# Reading a Nanobody Interface: Designs Against a GYD-Domain Protein

The target is a GYD-domain protein from the TACK group of archaea, and the sequence shown may be just one domain of it. The binder is a nanobody, a single antibody domain that makes most of its contacts through three loops, CDR1, CDR2 and CDR3. Structures and binding effects alike were computed here, not measured in a laboratory.

Target sequence: MYFVTLVKFRKKPSKEDFEEFDKLEKEFSKKGLKILQDLYTLGRYDNVMVIEAPDEKTVMSFLLRQSHVVATETLTAIPKEEARRLT

Starting design: QVQLVESGGGLVRPGGSLRLSCAASGSKFYRYDLGWYRQAPGKQRELVARIRIDGSTNYADSVKGRFTISRDNAKNAVYLQMNSLKPEDTAVYYCNADLSELVREEYWGQGTQVTVSS

Modelled complex:
């Protein structure tokens, strides 16, 4: 399943916050979570991630572990060719 | 960016064993599904074995029970243990690292020759 996560920092992330993110990514990769794109953005949001994962609970668990650093908005998504087949 | 280098190929008699290794340069090898493919002369490249980031595996029917794929994320390595080798296993074996079809981020090694002959 694919997800798009829009990220807003609650505080300026420290070096330790980035290290914890890397550790969590490694942990959740063992549960099938892949970060396909990880972009820092200008404007309303600070970061956008495209995520592939088995289910929404895996993504939610990953994001909840970081909720003291980030506020997130997550969209469920499908590729264009899959969407085309729904008609 | 990931660079992949295979090793462990060679000449072996039928019934023998080989262990292929693939070392990756670059960081975060744990992000990738890993695989071994092979191409015999005059044939299309085929999947041999795949191991996903969650550790789940799948094998070509022709190698089930004889070949075992494994990964070591700490060493940035993927392995193929090949037992009970047959002449039909003769091919160039390629290591593959694949992030996702969606973003088309995929890497290939240069290949290592495996020859099984009496």
């Amino acid at each position: 399943m694919y997800f798009v996560t829009l990220v807003k920092f609650r505080k300026k992330p420290s070096k330790e916050d980035f290290e914890e993110f890397d550790k969590l990514e490694k942990e959740f990769s063992k549960k099938g979570l892949k970060i396909l794109q990880d972009l820092y953005t200008l404007g309303r949001y600070d970061n956008v991630m495209v995520i592939e994962a088995p289910d929404e609970k895996t993504v939610m668990s990953f994001l909840l572990r970081q909720s003291h650093v980030v506020a997130t908005e997550t969209l469920t998504a499908i590729p264009k060719e899959e969407a085309r087949r729904l008609t | 960016q990931v660079q992949l280098v295979e090793s462990g190929g060679g000449l072996v008699r039928p019934g023998g064993s080989l262990r292929l290794s693939c070392a990756a340069s670059g960081s975060k090898f744990y992000r990738y599904d890993l695989g071994w493919y092979r191409q015999a002369p005059g044939k299309q490249r085929e999947l041999v074995a795949r191991i996903r980031i969650d550790g789940s595996t799948n094998y070509a029917d022709s190698v089930k029970g004889r070949f075992t794929i494994s990964r070591d994320n700490a060493k940035n390595a993927v392995y193929l243990q090949m037992n009970s080798l047959k002449p039909e296993d003769t091919a160039v074996y390629y290591c593959n690292a694949d992030l996702s079809e969606l973003v088309r981020e995929e890497y290939w090694g240069q290949g290592t020759q495996v020859t099984v002959s009496s």

Residues are numbered sequentially along each chain, so binder numbers may differ from standard antibody schemes.

In the starting model, CDR1 lay along a charged helix of the target. Binder Lys28 formed a salt bridge with target Asp22, Arg31 formed one with Glu25, and Tyr30 packed against Glu25, Lys26 and Ser29. Asp33, also in CDR1, paired with target Lys34. In CDR2, Ile53 rested on Ser29, Gly32 and Lys34, where the helix gives way to a loop and then a strand. CDR3 covered a greasier patch: Leu99 and Ser100 packed on target Leu36, and Leu102 sat against Tyr2, Leu36 and Pro79. The backbone of Leu99 also hydrogen-bonded to Lys34, and Ser100 hydrogen-bonded to Glu52.

Each candidate below is compared with the best design so far.

## Candidate 1: Asp33Gly

Asp33 in CDR1 held a salt bridge with target Lys34. The substitution Asp33Gly replaced its acidic side chain with a single hydrogen.

The calculation strongly disfavored the change, and the starting design remained the best so far. The model gave no reliable placement for the variant, so its new contacts cannot be described. The likely reason is the lost charge: glycine has nothing with which to pair with a lysine.

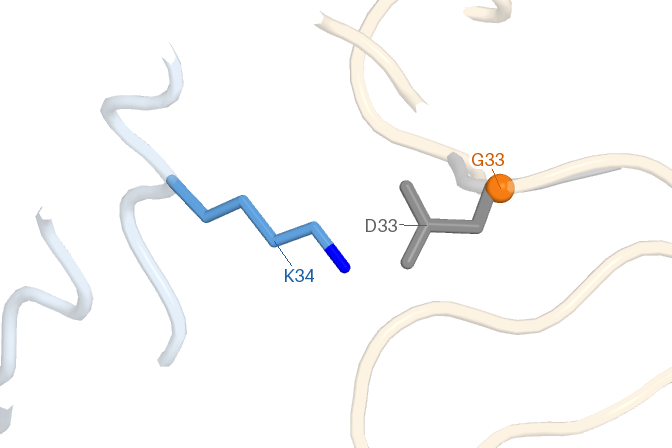
Asp33Gly near target Lys34, with the old side chain in gray, the new one in orange and the target in blue. Each close-up shows one of several predicted models, with close polar atoms joined by dashes; only those that persist from model to model count as bonds in the text.

## Candidate 2: Val103Tyr

Val103, near the end of CDR3, made only slight contact with target Leu36 and Gln37. Val103Tyr put a much larger aromatic ring with a hydroxyl group at this edge position.

The modelled interaction became weaker, and Val103 was kept. Again the binder could not be placed with confidence. Tyrosine's extra bulk may have been hard to fit here, though no contacts are available to test that idea.

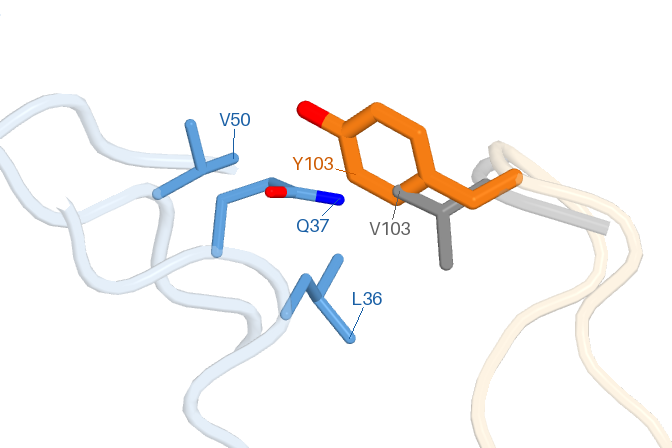
Val103Tyr beside target Leu36, Gln37 and Val50.

## Candidate 3: Asp54Tyr with Ser100Gly

This candidate carried substitutions in separate loops. Asp54 in CDR2 lightly touched target Ser29, Lys30, Lys31 and Gly32, and Asp54Tyr exchanged its negative charge for an aromatic ring. In CDR3, Ser100Gly removed the side chain that packed on Leu36 and hydrogen-bonded to Glu52.

Together they were expected to make a much weaker binder, so neither was carried forward. No trustworthy pose emerged. Lost charge near the lysines and a lost hydrogen bond are both plausible causes, but this pairing cannot separate them.

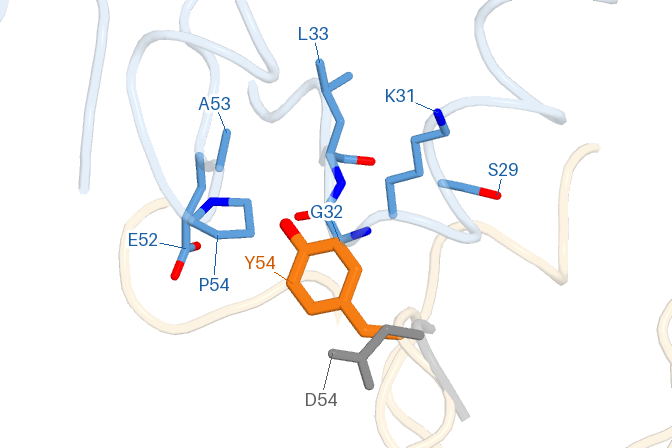
Asp54Tyr laid onto the earlier design's pose, near target Ser29, Lys31, Gly32 and Glu52.

## Candidate 4: Asp54Tyr

Here Asp54Tyr stood alone, with Ser100 intact. The original aspartate grazed Ser29 and Gly32 and lay close to the positively charged Lys30 and Lys31.

The predicted loss was large once more, and Asp54 stayed in the best design so far. The tyrosine change was therefore enough by itself to spoil the prediction, while the effect of Ser100Gly remained unresolved. With no dependable pose, the best inference is that this lysine-rich stretch suited an acidic neighbor better than a bulky, uncharged ring.

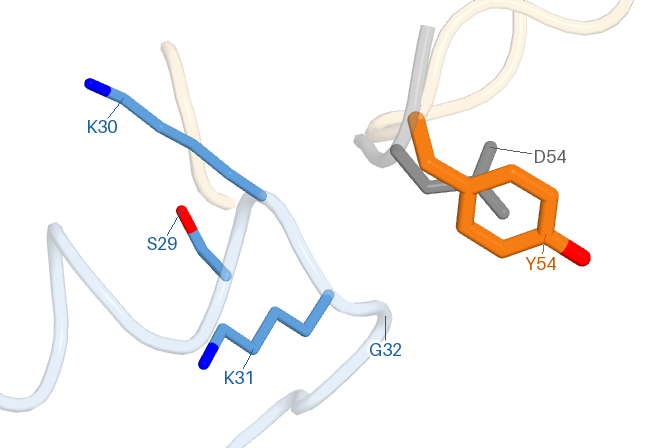
Asp54Tyr near target Ser29, Lys30, Lys31 and Gly32.

## Candidate 5: Ile53Leu with Asp54Trp

Neighboring CDR2 residues changed together. Ile53, which packed on target Ser29, Gly32 and Lys34, became leucine, a greasy side chain of the same size but different shape. Asp54, with its light contacts to Ser29, Lys30, Lys31 and Gly32, became tryptophan.

This pair was heavily disfavored by the calculation, leaving the best design so far unchanged. The model did not settle on a believable arrangement. Asp54Trp, like Asp54Tyr, swapped a negative charge for a large ring beside lysines, which may explain much of the loss, but the share due to Ile53Leu is unknown.

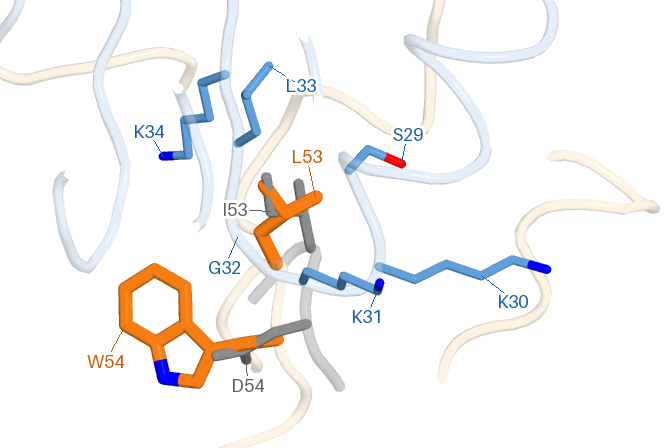
Ile53Leu and Asp54Trp near target Ser29, Lys30, Lys31 and Lys34.

## Candidate 6: Arg31Thr

Arg31 in CDR1 formed a salt bridge with target Glu25. Arg31Thr replaced that long, positively charged side chain with a short, neutral, polar one.

The modelled interaction got stronger, and Arg31Thr was carried forward in the new best design so far. Yet Thr31 made only faint contact with target Lys34, and the salt bridge was gone. The contacts at this position do not explain the gain; at most, they show that a salt bridge in a model is not always worth its place.

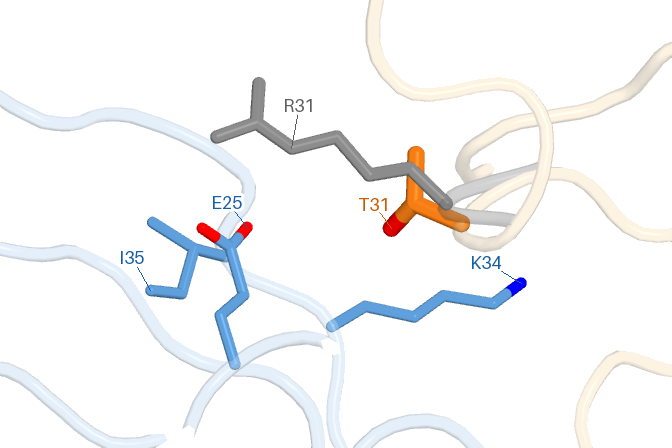
Arg31Thr near target Glu25, Lys34 and Ile35.

## Candidate 7: Tyr30Asn with Leu102Phe

Two loops changed here. In CDR1, Tyr30Asn replaced the ring that packed on target Glu25, Lys26 and Ser29 with a small polar amide. In CDR3, Leu102Phe exchanged one greasy side chain for a larger aromatic one against Tyr2, Leu36 and Pro79.

The combination was expected to bind far more weakly, and neither substitution was kept. No credible pose was available to show what replaced the old contacts. Losing the broad Tyr30 ring is a reasonable suspect, but the pair alone cannot assign blame.

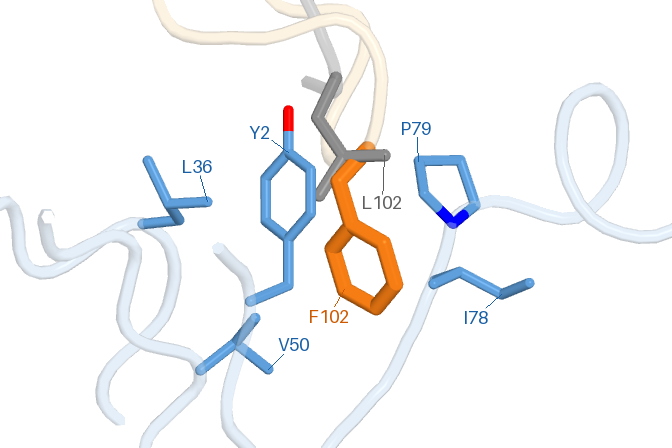
Leu102Phe near target Tyr2, Leu36, Val50 and Pro79.

## Candidate 8: Ser100Met

Ser100 in CDR3 did two jobs: it packed on target Leu36 and hydrogen-bonded to Glu52. Ser100Met introduced a long, greasy side chain.

The calculation came out strongly against it, so Ser100 was retained. The variant's position at the interface was left uncertain. Methionine could in principle have suited Leu36, but its side chain cannot replace serine's hydroxyl as a partner for the charged Glu52, which probably mattered.

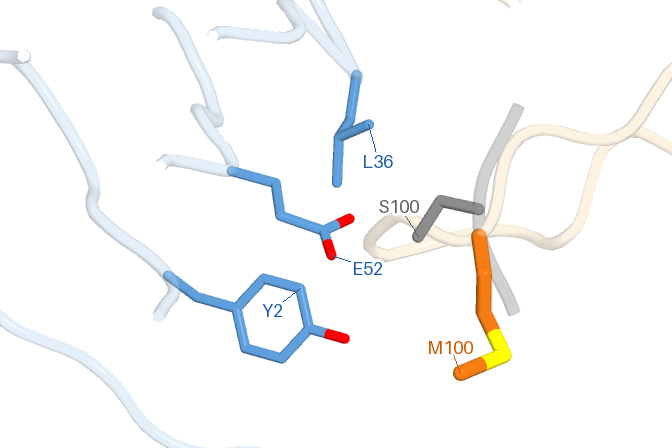
Ser100Met laid onto the earlier design's pose, near target Tyr2, Leu36 and Glu52.

## Candidate 9: Tyr30Asn

Tyr30Asn returned without the Leu102 substitution. Once again, the ring at stake packed on target Glu25, Lys26 and Ser29.

A much weaker binder was predicted, and Tyr30 stayed. Asparagine alone was thus enough to cause a large loss, leaving the contribution of Leu102Phe in the earlier pair undetermined. Although the interface could not be modelled with confidence, the likely cause is that a small amide offers far less packing surface than an aromatic ring.

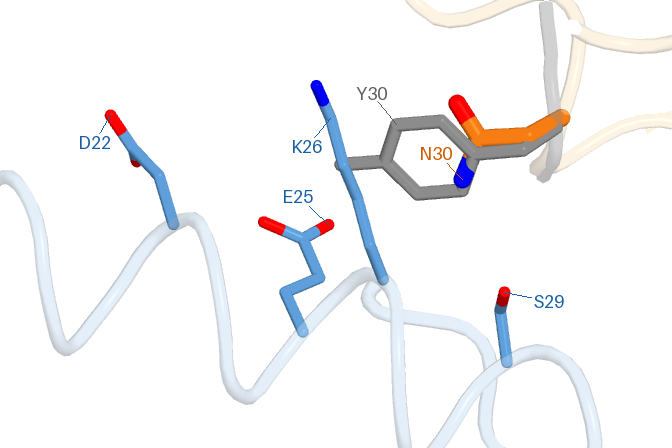
Tyr30Asn near target Asp22, Glu25, Lys26 and Ser29.

## Candidate 10: Ile53Asn

Ile53 packed on target Ser29, Gly32 and Lys34, a largely polar setting for a purely greasy side chain. Ile53Asn placed an amide there.

This version was favored by the calculation and became the new best design so far, with Arg31Thr retained. Asn53 still packed on Gly32 and Lys34, and its side chain now hydrogen-bonded to Ser29 and to the backbone of Ser29 and Leu33. The backbone of binder Tyr30 also gained a hydrogen bond to Ser29. The improvement probably reflects a polar side chain meeting polar partners.

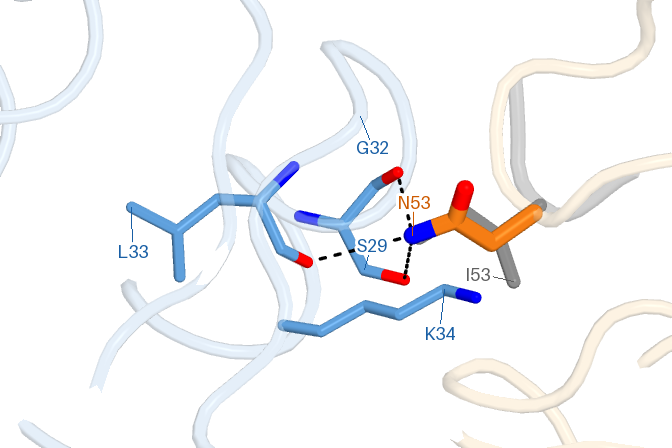
Ile53Asn near target Ser29, Gly32, Leu33 and Lys34.

## Candidate 11: Lys28Arg

In the best design so far, Lys28 of CDR1 packed on target Glu25 and formed a salt bridge with it, rather than with Asp22 as in the starting model. Lys28Arg kept the positive charge but changed the group carrying it.

The prediction hardly moved, and Lys28 was kept. Arg28 preserved the salt bridge with Glu25 and added a side-chain hydrogen bond to the backbone of Ile35, while binder Tyr30 gained a hydrogen bond to Glu25. The retained positive charge may be why the two versions came out level; the extra hydrogen bonds brought no clear predicted benefit.

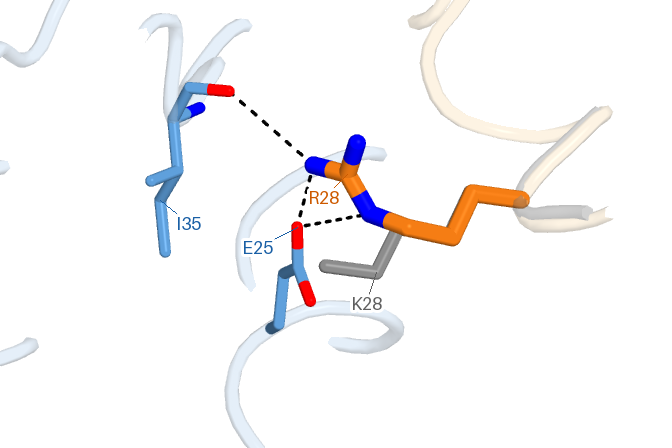
Lys28Arg near target Glu25 and Ile35.

## Candidate 12: Asn53Thr

Asn53 hydrogen-bonded to Ser29 and to the backbone of Ser29 and Leu33, and packed on Gly32 and Lys34. Asn53Thr kept a polar group but made the side chain shorter and branched.

The modelled interaction weakened, and Asn53 remained. Thr53 kept only a hydrogen bond to the backbone of Ser29, and binder Tyr30 lost its backbone hydrogen bond to the same residue. Threonine's hydroxyl apparently could not match the amide's wider set of partners.

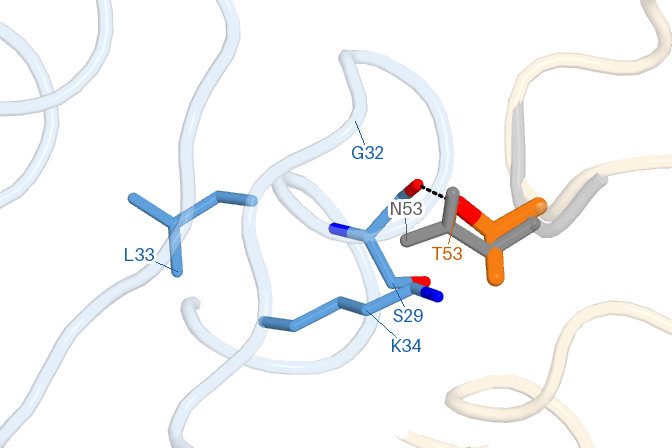
Asn53Thr near target Ser29, Gly32, Leu33 and Lys34.

## Candidate 13: Tyr30Ser

Tyr30 packed on target Glu25, Lys26 and Ser29, and its backbone hydrogen-bonded to Ser29. Tyr30Ser removed the ring and left a small hydroxyl-bearing side chain.

Binding was predicted to be much weaker, so Tyr30 was not replaced. Ser30 did hydrogen-bond to Ser29, but the packing disappeared. As with asparagine, the missing aromatic surface is the likely reason.

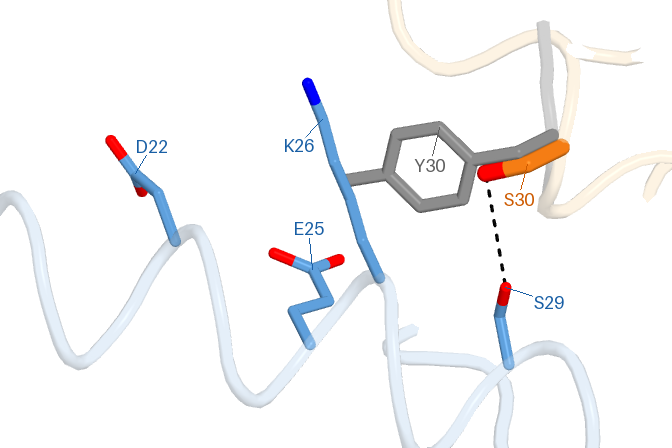
Tyr30Ser near target Asp22, Glu25, Lys26 and Ser29.

## Candidate 14: Asp98Pro with Ser100Tyr

Both substitutions fell in CDR3. Asp98, lightly touching target Lys34, became proline, which is uncharged and stiffens the backbone. Ser100, which packed on Leu36 and hydrogen-bonded to Glu52, became the far larger tyrosine.

The pair was predicted to do serious harm, and neither change was adopted. The loop's placement could not be trusted. Either the rigid proline or the bulky tyrosine could be responsible, and nothing here separates them.

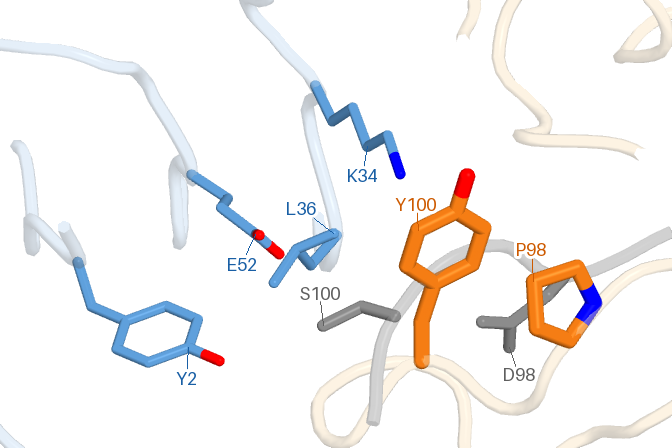
Asp98Pro and Ser100Tyr laid onto the earlier design's pose, near target Lys34, Leu36 and Glu52.

## Candidate 15: Tyr30Trp with Asp98Thr

In CDR1, Tyr30Trp exchanged one aromatic side chain for a larger one, at the site packing on target Glu25, Lys26 and Ser29. In CDR3, Asp98Thr removed a negative charge that lay near Lys34 with little direct contact.

The calculation favored the pair, and both substitutions entered the new best design so far. Trp30 kept the packing and the backbone hydrogen bond to Ser29, while Thr98 still only brushed Lys34. Tryptophan's larger ring system may have helped, but the contacts were essentially unchanged, and the gain cannot be assigned to either substitution.

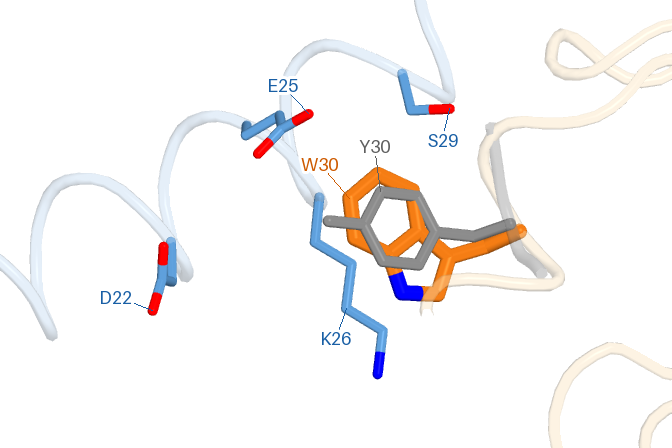
Tyr30Trp near target Asp22, Glu25, Lys26 and Ser29.

## Candidate 16: Thr31Glu

Thr31, the product of an earlier substitution, made slight contact with target Ser29 and Lys34. Thr31Glu introduced a negative charge.

The model predicted a much weaker interaction, and Thr31 was kept. Glu31 lay close to target Glu25, so repulsion between like charges is the natural explanation.

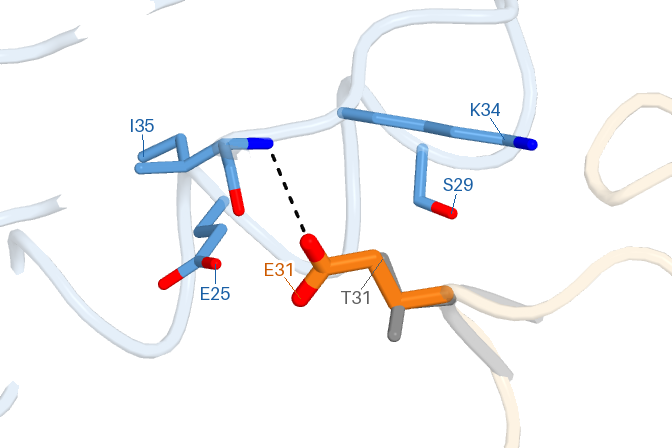
Thr31Glu near target Glu25, Ser29, Lys34 and Ile35.

## Candidate 17: Thr31Ile

Thr31Ile tested the same position with a greasy side chain, in place of the threonine that lightly touched Ser29 and Lys34.

This too was expected to be a far weaker binder, and Thr31 stayed. Ile31 retained only a marginal contact with Lys34. A greasy group in such polar, charged surroundings may be poorly suited, although contacts this small hardly account for so large a drop.

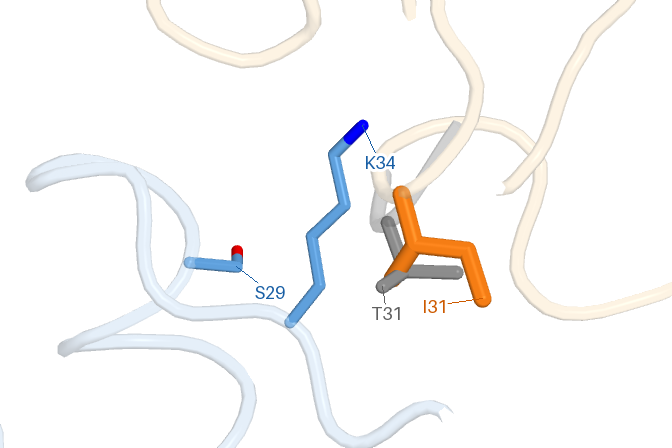
Thr31Ile near target Ser29 and Lys34.

## Candidate 18: Ser100Thr

Ser100 still packed on target Leu36 and hydrogen-bonded to Glu52. Ser100Thr kept the hydroxyl and added one methyl group.

Even this modest change was strongly disfavored by the calculation, and Ser100 remained. Thr100 preserved both contacts, but binder Leu102 no longer packed on Leu36. The added methyl may have crowded a tight spot.

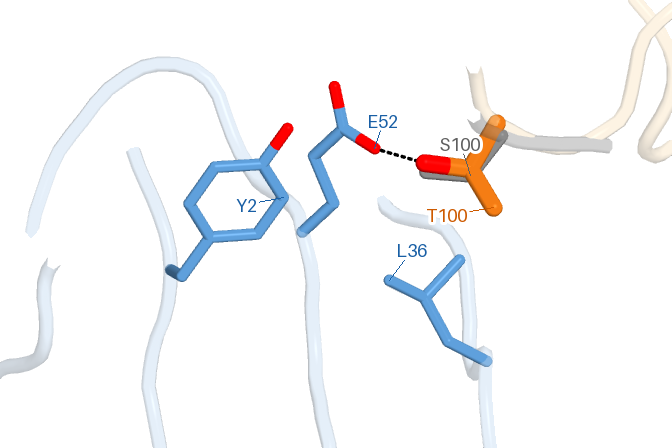
Ser100Thr near target Tyr2, Leu36 and Glu52.

## The best design overall

The best design was the one reached with Tyr30Trp and Asp98Thr, which also carried Arg31Thr and Ile53Asn. It was predicted to bind much more strongly than the starting design, with a confidently modelled interface.

Final design: QVQLVESGGGLVRPGGSLRLSCAASGSKFWTYDLGWYRQAPGKQRELVARIRNDGSTNYADSVKGRFTISRDNAKNAVYLQMNSLKPEDTAVYYCNATLSELVREEYWGQGTQVTVSS

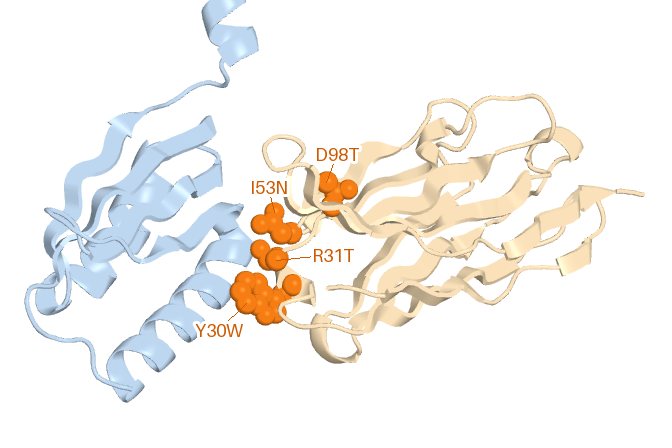
The whole final complex, with the target in pale blue, the binder in pale orange and the side chains that differ from the start as orange spheres.

## What this target wants from a binder

Along the target's helix, the predictions favored a broad aromatic side chain at binder position 30, packing on Glu25, Lys26 and Ser29. Asparagine and serine there were both strongly disfavored. Tryptophan appeared in the best design, but its advantage over tyrosine was never separated from Asp98Thr. Position 28 wanted a positive charge facing Glu25, with lysine and arginine about equal. Position 31 favored small, neutral, polar threonine over arginine, glutamate or isoleucine.

Where the helix turns into the loop and strand, position 53 favored asparagine, whose amide could reach several polar partners; threonine and the original isoleucine were predicted to do less well. Asp33 appeared important for its salt bridge with Lys34, as removing the side chain was costly. Position 54 was best left acidic near Lys30 and Lys31, since tyrosine alone brought a large predicted loss.

Around Leu36, CDR3 called for greasy contacts from Leu99 and Leu102, though Leu99 was never varied and Leu102 never tested alone. Position 100 favored serine, small enough to fit and able to hydrogen-bond to Glu52; methionine and even threonine were strongly disfavored. Tyrosine at position 103 was also best avoided.

The predictions therefore favor matching each patch in kind: aromatic surface and positive charge on the helix, an amide at the turn, acids near the lysines, and compact, mostly greasy side chains around Leu36. They warn against bulk at positions 54 and 100, and against negative charge beside Glu25.